# Refining a nanobody against 4a-hydroxytetrahydrobiopterin dehydratase

The target is 4a-hydroxytetrahydrobiopterin dehydratase from Burkholderiales. Every structure and every change in binding here is computed, not measured.

Target sequence: MNAPHTSCDQHARVPVLDITAIATHLNRVPQWKIEDERLTRSFHFSTAAEAAVFVNRVAAMAESCNHHPRVDWWKRDVTLELYTHKSNGLTVRDFEFAETCDPLSEAIA

Starting nanobody: QVQLQESGGGLVQPGGSLRLSCAASGSNIGDLIFGWYRQPPGKQREWVATIRNPDQTDYADSVKGRFAISRDNAKNTVYLQMNDLKPEDTAVYYCNAFHNGSLSWGQGTQVTVSS

Predicted structure:
Amino acid sequence: MNAPHTSCDQHARVPVLDITAIATHLNRVPQWKIEDERLTRSFHFSTAAEAAVFVNRVAAMAESCNHHPRVDWWKRDVTLELYTHKSNGLTVRDFEFAETCDPLSEAIA
Amino acid sequence: QVQLQESGGGLVQPGGSLRLSCAASGSNIGDLIFGWYRQPPGKQREWVATIRNPDQTDYADSVKGRFAISRDNAKNTVYLQMNDLKPEDTAVYYCNAFHNGSLSWGQGTQVTVSS
């Protein structure tokens, strides 16, 4: 099975995206938005326990990729904000992380 | 929808300077991210510069140290100061803006660097 595994390549130099590139990548994650120059999505779960499972899966992925979103969890709601601090802007790594989060959330719901 | 209008292009000698303006209009335009792009003759459009809040700027390597992007939020206008112009800077210059997931483009202004 020849699957792409480069989404977590933390050794690659990653430039800040220009706004045309941001617009293109945003089409791949239509439930996410740019808010305060952060790539942001809120997730709602049926129970707080399900929200906790999602937070734990996000944390595990963040550690594996060495790329950490801001995670705001309150009751059944989780909001993620993505930004690449080393580059001082949004990069493809933010969008790749977002793409992976969507199916993680749907596997729980 | 944001509308954009570029101005300030023209003919200039090598080593000269120009300032391009991009006037933005439309509702709710206070938190736009702006960019400048250029299309040299017979080539694809390429990125030049970006300005983000609160005035963070990024530049293509080919223009660093010669071009400066800035904005005047009171006038809803973005500028591109182009110094030490070279023949390879000849292009149609476009501004664009990103707002609410949508990308808007201006019509372009011609810059020609020639002796």

Numbering runs sequentially along each chain, without an antibody scheme. Residues belong to the nanobody unless marked as the target's.

The starting design lies against a target helix, which Phe98 and Leu103 of CDR3 cover around target Ile19 and Ala23. Framework residues Tyr37 and Trp47 meet target Asp18, while Arg52 and Asn53 of CDR2 reach target Glu37. Each step modifies the best design so far and is compared with it.

## The helix face and its surroundings

Problem: Asn53's backbone hydrogen-bonds to target Glu37, and Leu103 covers target Ile19, Thr20 and Ala23. Should I expect tryptophan in place of Asn53 and alanine in place of Leu103 to leave binding intact, or change it?

Solution: Change it, much for the worse, by prediction. No reliable complex emerges. Tryptophan may crowd CDR2, or alanine may uncover the helix.

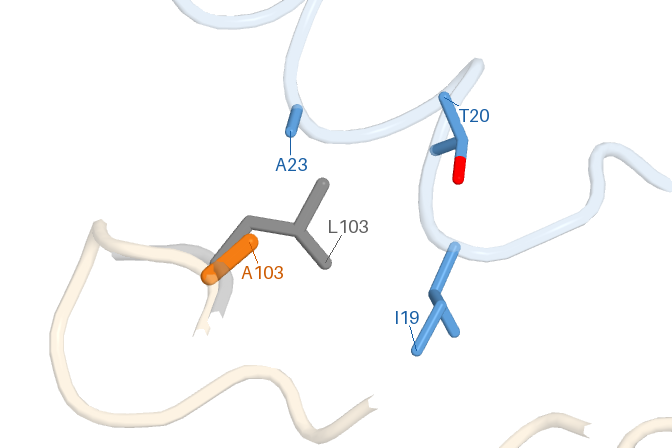
Alanine at 103, overlaid on the earlier pose near target Ile19, Thr20 and Ala23, with the old side chain gray, the new orange and target residues blue. The close-ups each come from a single predicted structure, whose polar contacts are dashed; the description keeps to bonds found in a majority of the models.

Problem: Ile33 of CDR1 rests on target Ile19. Is a variant with valine in place of Ile33, histidine in place of Asn53 and phenylalanine in place of Leu103 predicted to bind more strongly?

Solution: No, it appears to bind far more weakly, and its placement is uncertain. Either new ring may fit poorly.

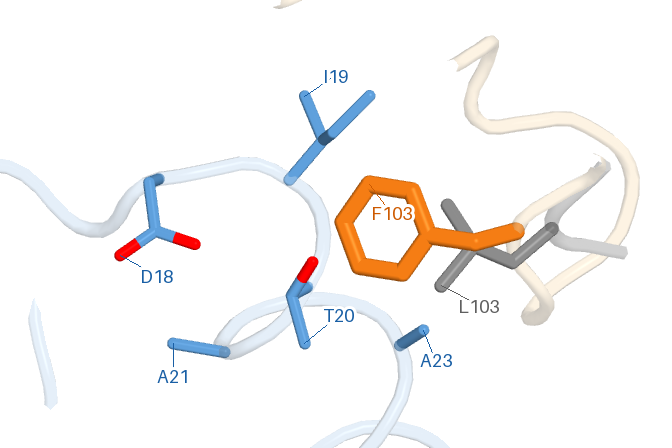
Phenylalanine at 103, overlaid on the earlier pose near target Ile19, Thr20 and Ala23.

Problem: Phe34 grazes target Ile19, Gln56 grazes target Tyr83 and Asn88, and Phe98 contacts target Ile19, Ile22, Ala23 and Ile34. Is the interaction likely to be reinforced by methionine in place of Phe34, arginine in place of Gln56 and isoleucine in place of Phe98?

Solution: No, likely badly undermined. Without a dependable structure, the three effects cannot be separated.

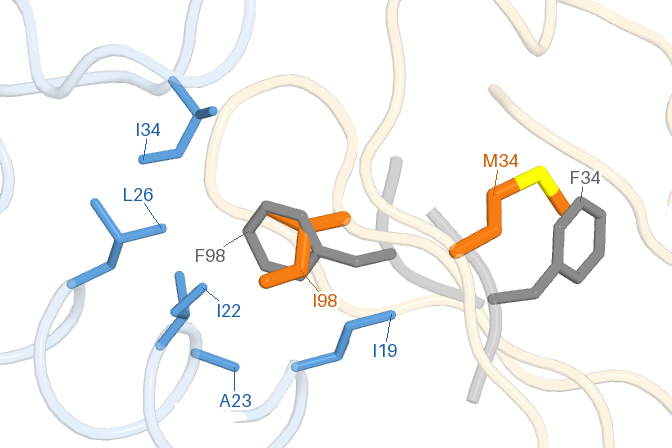
Ile98 and Met34 with target Ile19, Ile22 and Ile34.

Problem: Ala97 only brushes target Ile19. Is a variant with valine in place of Ala97 and leucine in place of Phe98 worth synthesizing for tighter binding?

Solution: Probably not; predicted binding looks unchanged. Val97 stays peripheral, while Leu98 keeps the helix contacts and trades target Ile34 for target Leu26. This greasy patch apparently needs no aromatic ring.

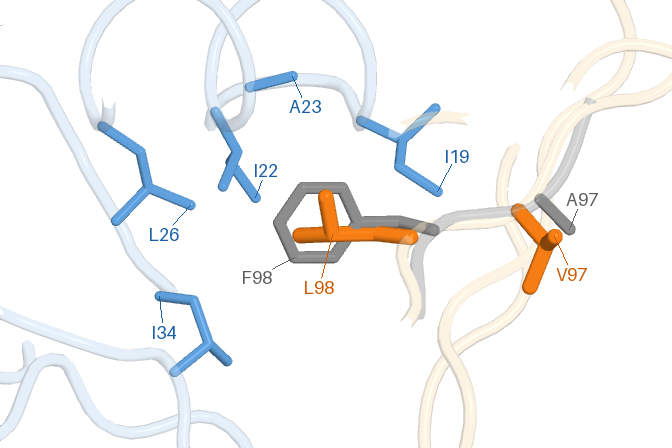
Leu98 and Val97 with target Ile19, Ile22 and Leu26.

Problem: Arg52 forms a salt bridge with target Glu37 and hydrogen-bonds to the backbone of target Asn88. Should I expect isoleucine in place of Phe34, tyrosine in place of Arg52 and tryptophan in place of Phe98 to change binding?

Solution: Yes, the prediction is far worse, with no trustworthy arrangement. Tyrosine cannot supply arginine's charge, and tryptophan may overfill the patch.

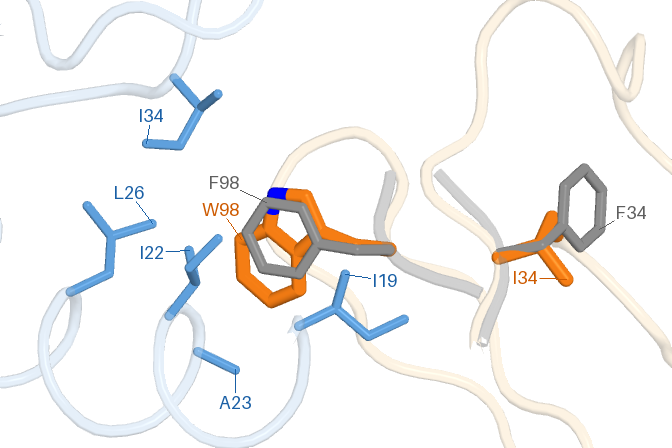
Trp98 and Ile34, overlaid on the earlier pose near target Ile19 and Ile22.

Problem: Thr50 lightly touches target Asp18 and Ile19. Is a variant with tyrosine in place of Thr50, threonine in place of Arg52 and tryptophan in place of Phe98 predicted to bind more strongly?

Solution: No, it appears far weaker and finds no settled position. Threonine probably lacks arginine's reach, and both large rings need extra room.

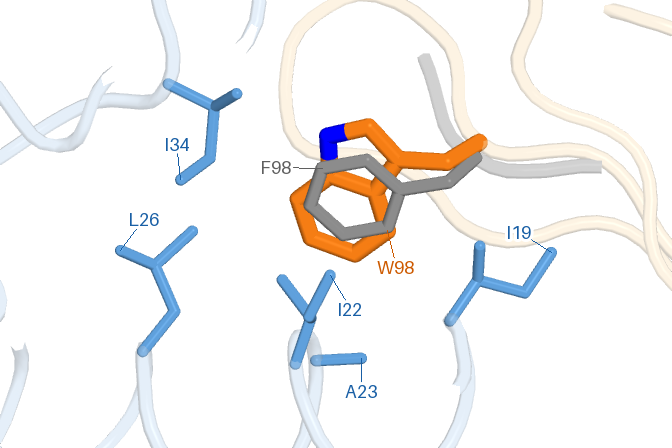
Trp98, overlaid on the earlier pose near target Ile19, Ala23 and Ile34.

## CDR3 and its neighbors along the helix

Problem: Gly101 just reaches target Leu26, as Phe34 does target Ile19. Is the interaction likely to be reinforced by serine in place of Phe34 and leucine in place of Gly101?

Solution: No, likely severely undermined, with no credible docking. The slight original contacts do not explain this; serine might weaken the nanobody's own core.

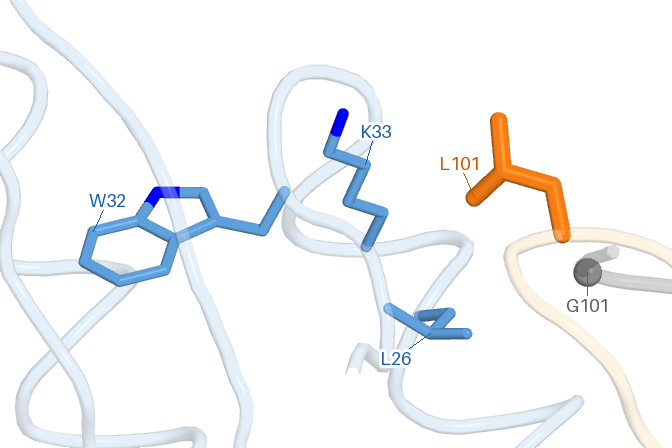
Leu101 with target Leu26, Trp32 and Lys33.

Problem: Asn96 touches target Ile19 and hydrogen-bonds to target Thr20. Is a variant with asparagine in place of Arg52 and phenylalanine in place of Asn96 worth synthesizing?

Solution: No, it is predicted to bind much worse. The complex is unresolved, perhaps because asparagine is too short for target Asn88 and phenylalanine's ring cannot replace the bond to target Thr20.

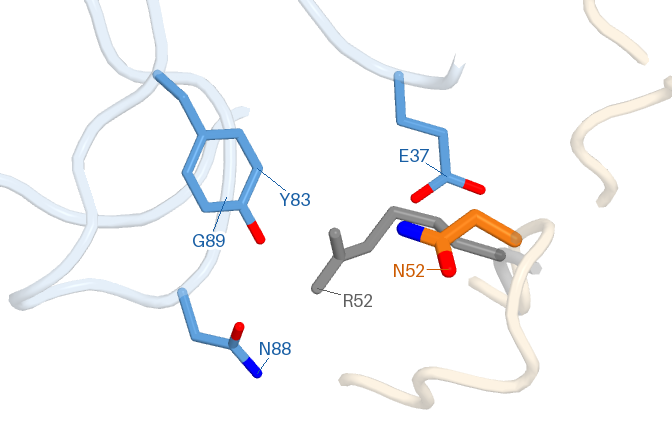
Asn52, overlaid on the earlier pose near target Glu37 and Asn88.

Problem: Gly35 skims target Ile19. Should I expect glutamine in place of Gly35, tryptophan in place of Arg52 and glutamine in place of Phe98 to leave binding intact?

Solution: No, expect a large loss, with no convincing fit. Polar amides may suit this hydrophobic surface poorly, though Arg52 is also gone.

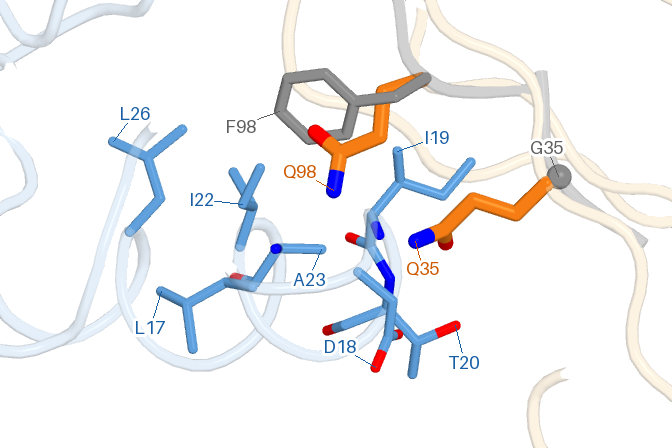
Gln98 and Gln35, overlaid on the earlier pose near target Ile19 and Ile22.

Problem: Phe98 spans the helix patch, with Gly101 at its rim. Is a variant with valine in place of Phe98 and glutamine in place of Gly101 predicted to bind more strongly?

Solution: No, it appears comparable. Gln101 meets target Leu26 and Pro30 and hydrogen-bonds to the backbone of target Trp32. However, Val98 reaches only target Ile19 and Ile22, and Arg52's salt bridge disappears, so gains and losses may cancel.

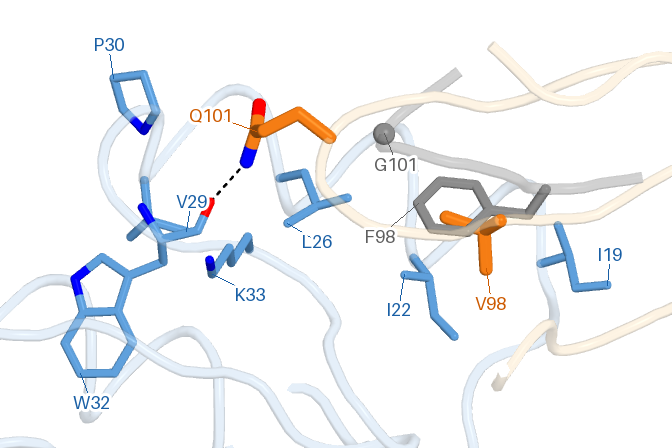
Val98 and Gln101 with target Ile22, Leu26, Pro30 and Trp32.

Problem: Phe34 and Gly101 still only brush the helix. Is the interaction likely to be reinforced by methionine in place of Phe34 and arginine in place of Gly101?

Solution: Yes, likely reinforced, and both substitutions carry forward. Arg101 hydrogen-bonds to the backbone of target Leu26, Val29 and Trp32 and lies against target Pro30 and Lys33. Arginine's hydrogen-bond donors plausibly suit the carbonyls exposed where the helix ends. Met34 stays marginal, but its share is not isolated.

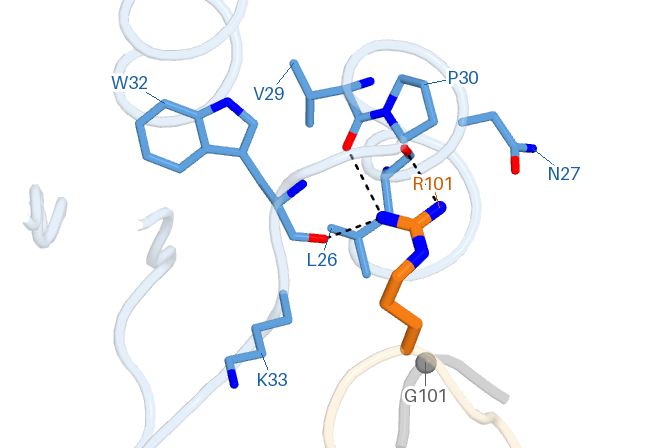
Arg101 with target Leu26, Val29, Pro30 and Trp32.

## CDR2, the strand edge and the helix

Problem: Arg52 now touches target Glu37 without a salt bridge and still bonds to target Asn88, while Leu103 rests on target Ala23. Is a variant with asparagine in place of Arg52 and methionine in place of Leu103 worth synthesizing?

Solution: No, it probably binds much worse; the model cannot place it securely. Arginine's reach may matter even without the salt bridge.

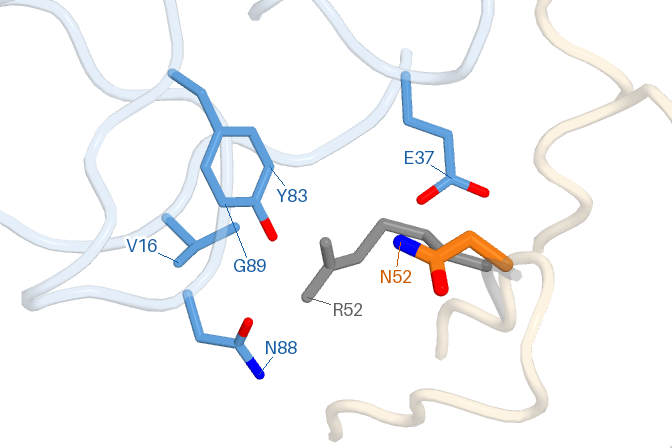
Asn52, overlaid on the earlier pose near target Glu37, Asn88 and Gly89.

Problem: Asn53 bonds to target Glu37, while Asn100 touches target Lys33 and pairs backbones with target Ile34. Should I expect serine in place of Asn53 and glycine in place of Asn100 to leave binding intact, or change it?

Solution: Leave it intact, by prediction, so neither is kept. Position 100 loses target Lys33, but both hydrogen bonds survive, presumably because they use the nanobody's backbone.

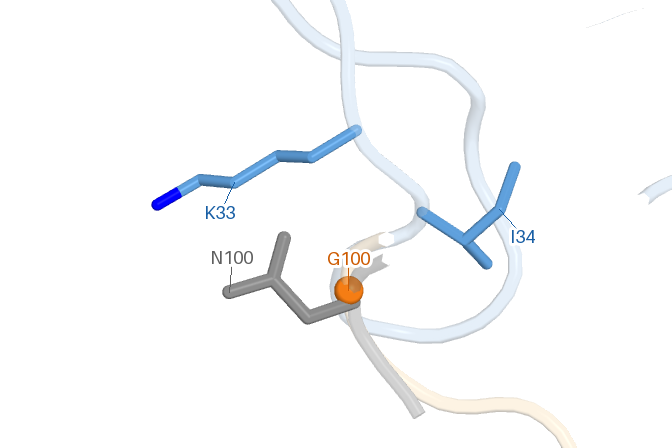
Gly100 with target Lys33 and Ile34.

Problem: Thr50 now sits against target Ile19, and Asn53 beside target Glu37. Is a variant with tyrosine in place of both predicted to bind more strongly?

Solution: No, it appears far weaker, with no dependable complex. As in earlier steps, rings here may be too bulky.

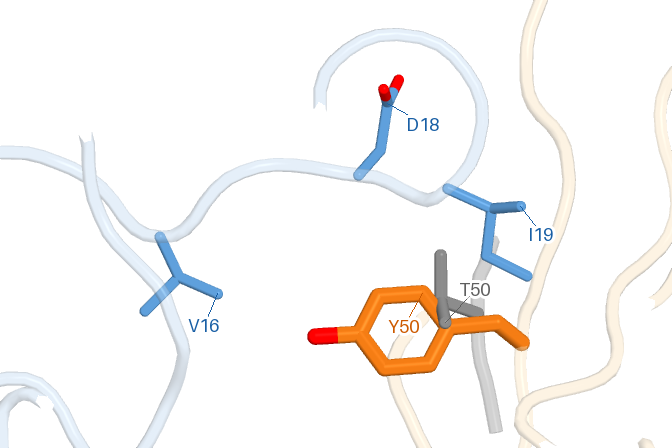
Tyr50 with target Val16, Asp18 and Ile19.

Problem: Ile33 now spans target Ile19 and Glu37, and Arg52 reaches target Asn88. Is the interaction likely to be reinforced by tyrosine in place of Ile33 and glutamine in place of Arg52?

Solution: No, likely greatly undermined, leaving the orientation unclear. Tyrosine may crowd the interface, and glutamine is shorter than arginine and uncharged.

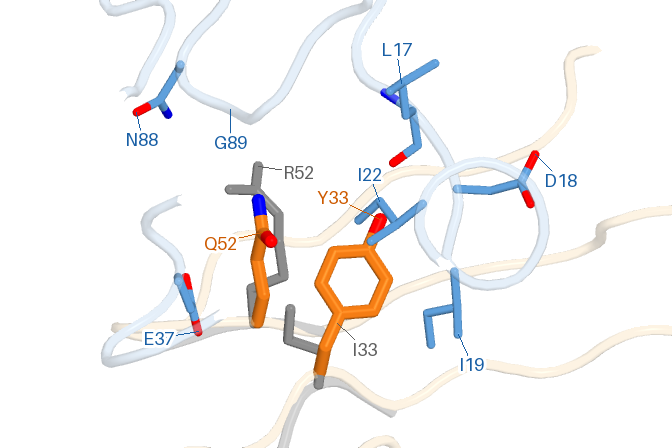
Tyr33 and Gln52, overlaid on the earlier pose near target Ile19, Glu37 and Asn88.

Problem: Arg52 and Arg101 both hydrogen-bond to target backbone. Is a variant with methionine in place of Arg52 and tyrosine in place of Arg101 worth synthesizing?

Solution: No, it probably binds far worse, and no reliable fit is found. Methionine's side chain donates no hydrogen bonds, and tyrosine's lone hydroxyl is unlikely to replace arginine's network.

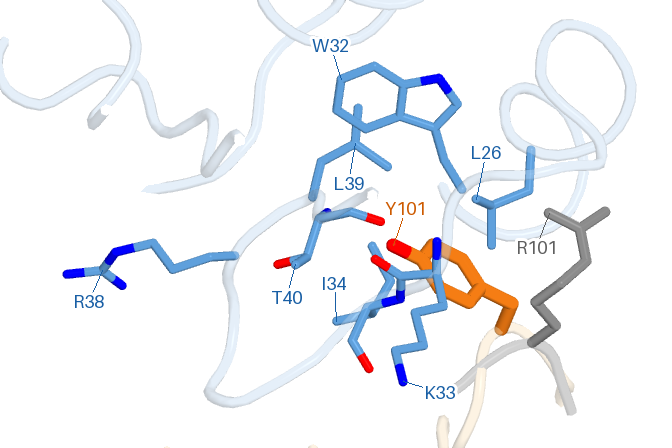
Tyr101, overlaid on the earlier pose near target Leu26, Trp32 and Lys33.

Problem: Gln56 now hydrogen-bonds to target Asn88, and Asn100 lies along target Lys33 and Ile34. Should I expect isoleucine in place of Gln56 and glycine in place of Asn100 to change binding?

Solution: Yes, for the better, by prediction, and both carry forward. Gly100 keeps its backbone bond, Ile56 only grazes target Asn88, and Asn53 settles against target Glu37. These contacts do not clearly explain the gain.

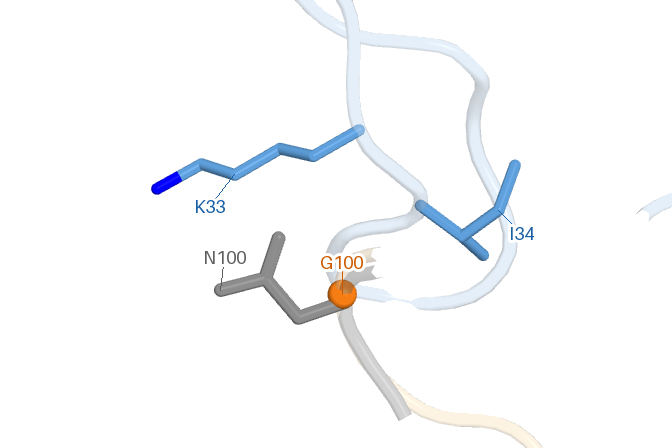
Gly100 beside target Lys33 and Ile34.

Problem: Arg52 now bonds to target Tyr83 and Asn88, and Phe98's patch includes target Leu26. Is a variant with tyrosine in place of Arg52 and tryptophan in place of Phe98 predicted to bind more strongly?

Solution: No, it appears far weaker, again without a trustworthy structure. Lost hydrogen bonds or excess bulk could be responsible.

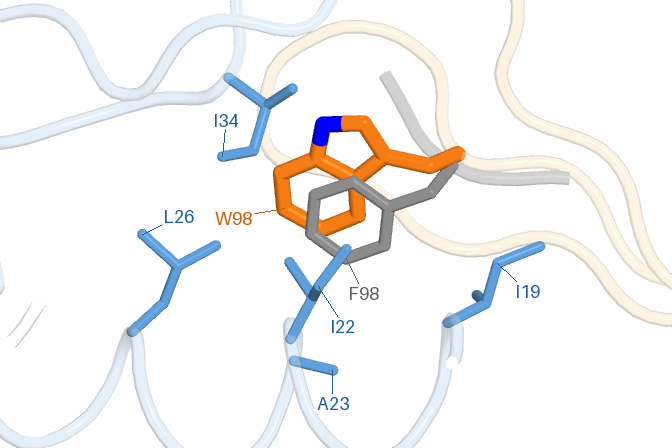
Trp98, overlaid on the earlier pose near target Ile19, Leu26 and Ile34.

Problem: Asn53 bonds to target Glu37, Phe98 fills the helix patch, and Leu103 now only skims target Ile19, Thr20 and Ala23. Is the interaction likely to be reinforced by serine in place of Asn53, isoleucine in place of Phe98 and glutamine in place of Leu103?

Solution: Yes, likely reinforced, and all three are kept. Ser53 retains the hydrogen bonds, Ile98 covers target Ile19, Ile22 and Ala23, and Gln103 meets target Ile19 and Ala23. Arg101 adds a bond to the backbone of target Pro30. A smaller residue at 98 may let CDR3 seat more closely, though no substitution is isolated.

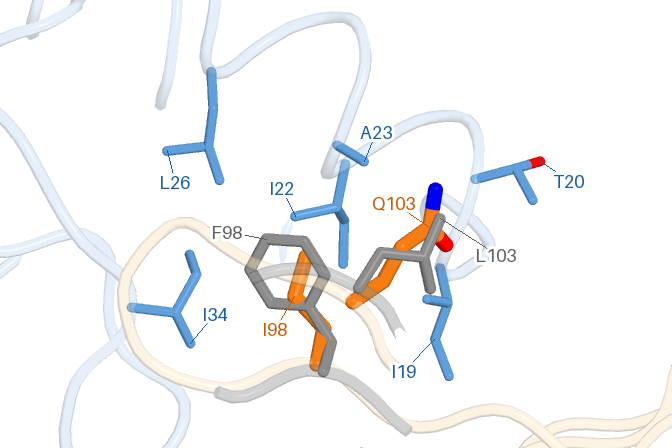
Ile98 and Gln103 with target Ile19, Ile22 and Ala23.

## What the target wants

The best design overall carries Met34, Ser53, Ile56, Ile98, Gly100, Arg101 and Gln103. It is predicted to bind far better than the start, with a confidently modelled interface.

Final nanobody: QVQLQESGGGLVQPGGSLRLSCAASGSNIGDLIMGWYRQPPGKQREWVATIRSPDITDYADSVKGRFAISRDNAKNTVYLQMNDLKPEDTAVYYCNAIHGRSQSWGQGTQVTVSS

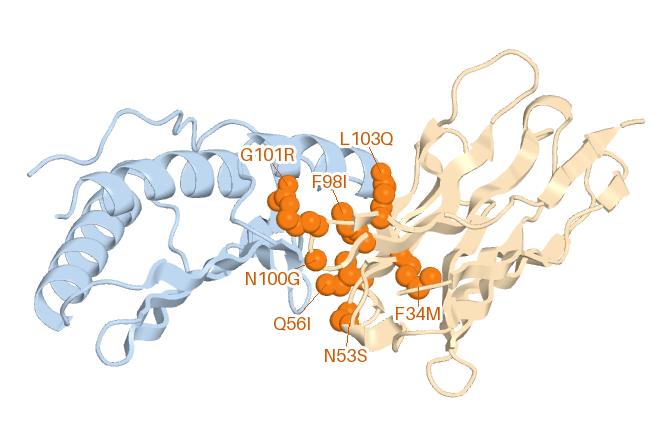
The final complex, target pale blue and nanobody pale orange, with substituted side chains as orange spheres.

The predictions favor hydrophobic cover around target Ile19, Ile22 and Ala23, with a medium-sized side chain at 98 flanked by Ile33, Asn96 and Gln103. Framework Tyr37 adds hydrogen bonds around target Asp18 and Thr20.

At the edges, they favor long hydrogen-bond donors facing target backbone: Arg101 at the helix end and Arg52 at target Asn88. Small residues suffice at 53 and 100, where the nanobody's backbone bonds to target Glu37 and Ile34.

They disfavor replacing Arg52, placing rings at 50 or 53, and tryptophan at 98. Every such variant is predicted to bind far worse, although each also carries other substitutions, so the individual causes remain inferences.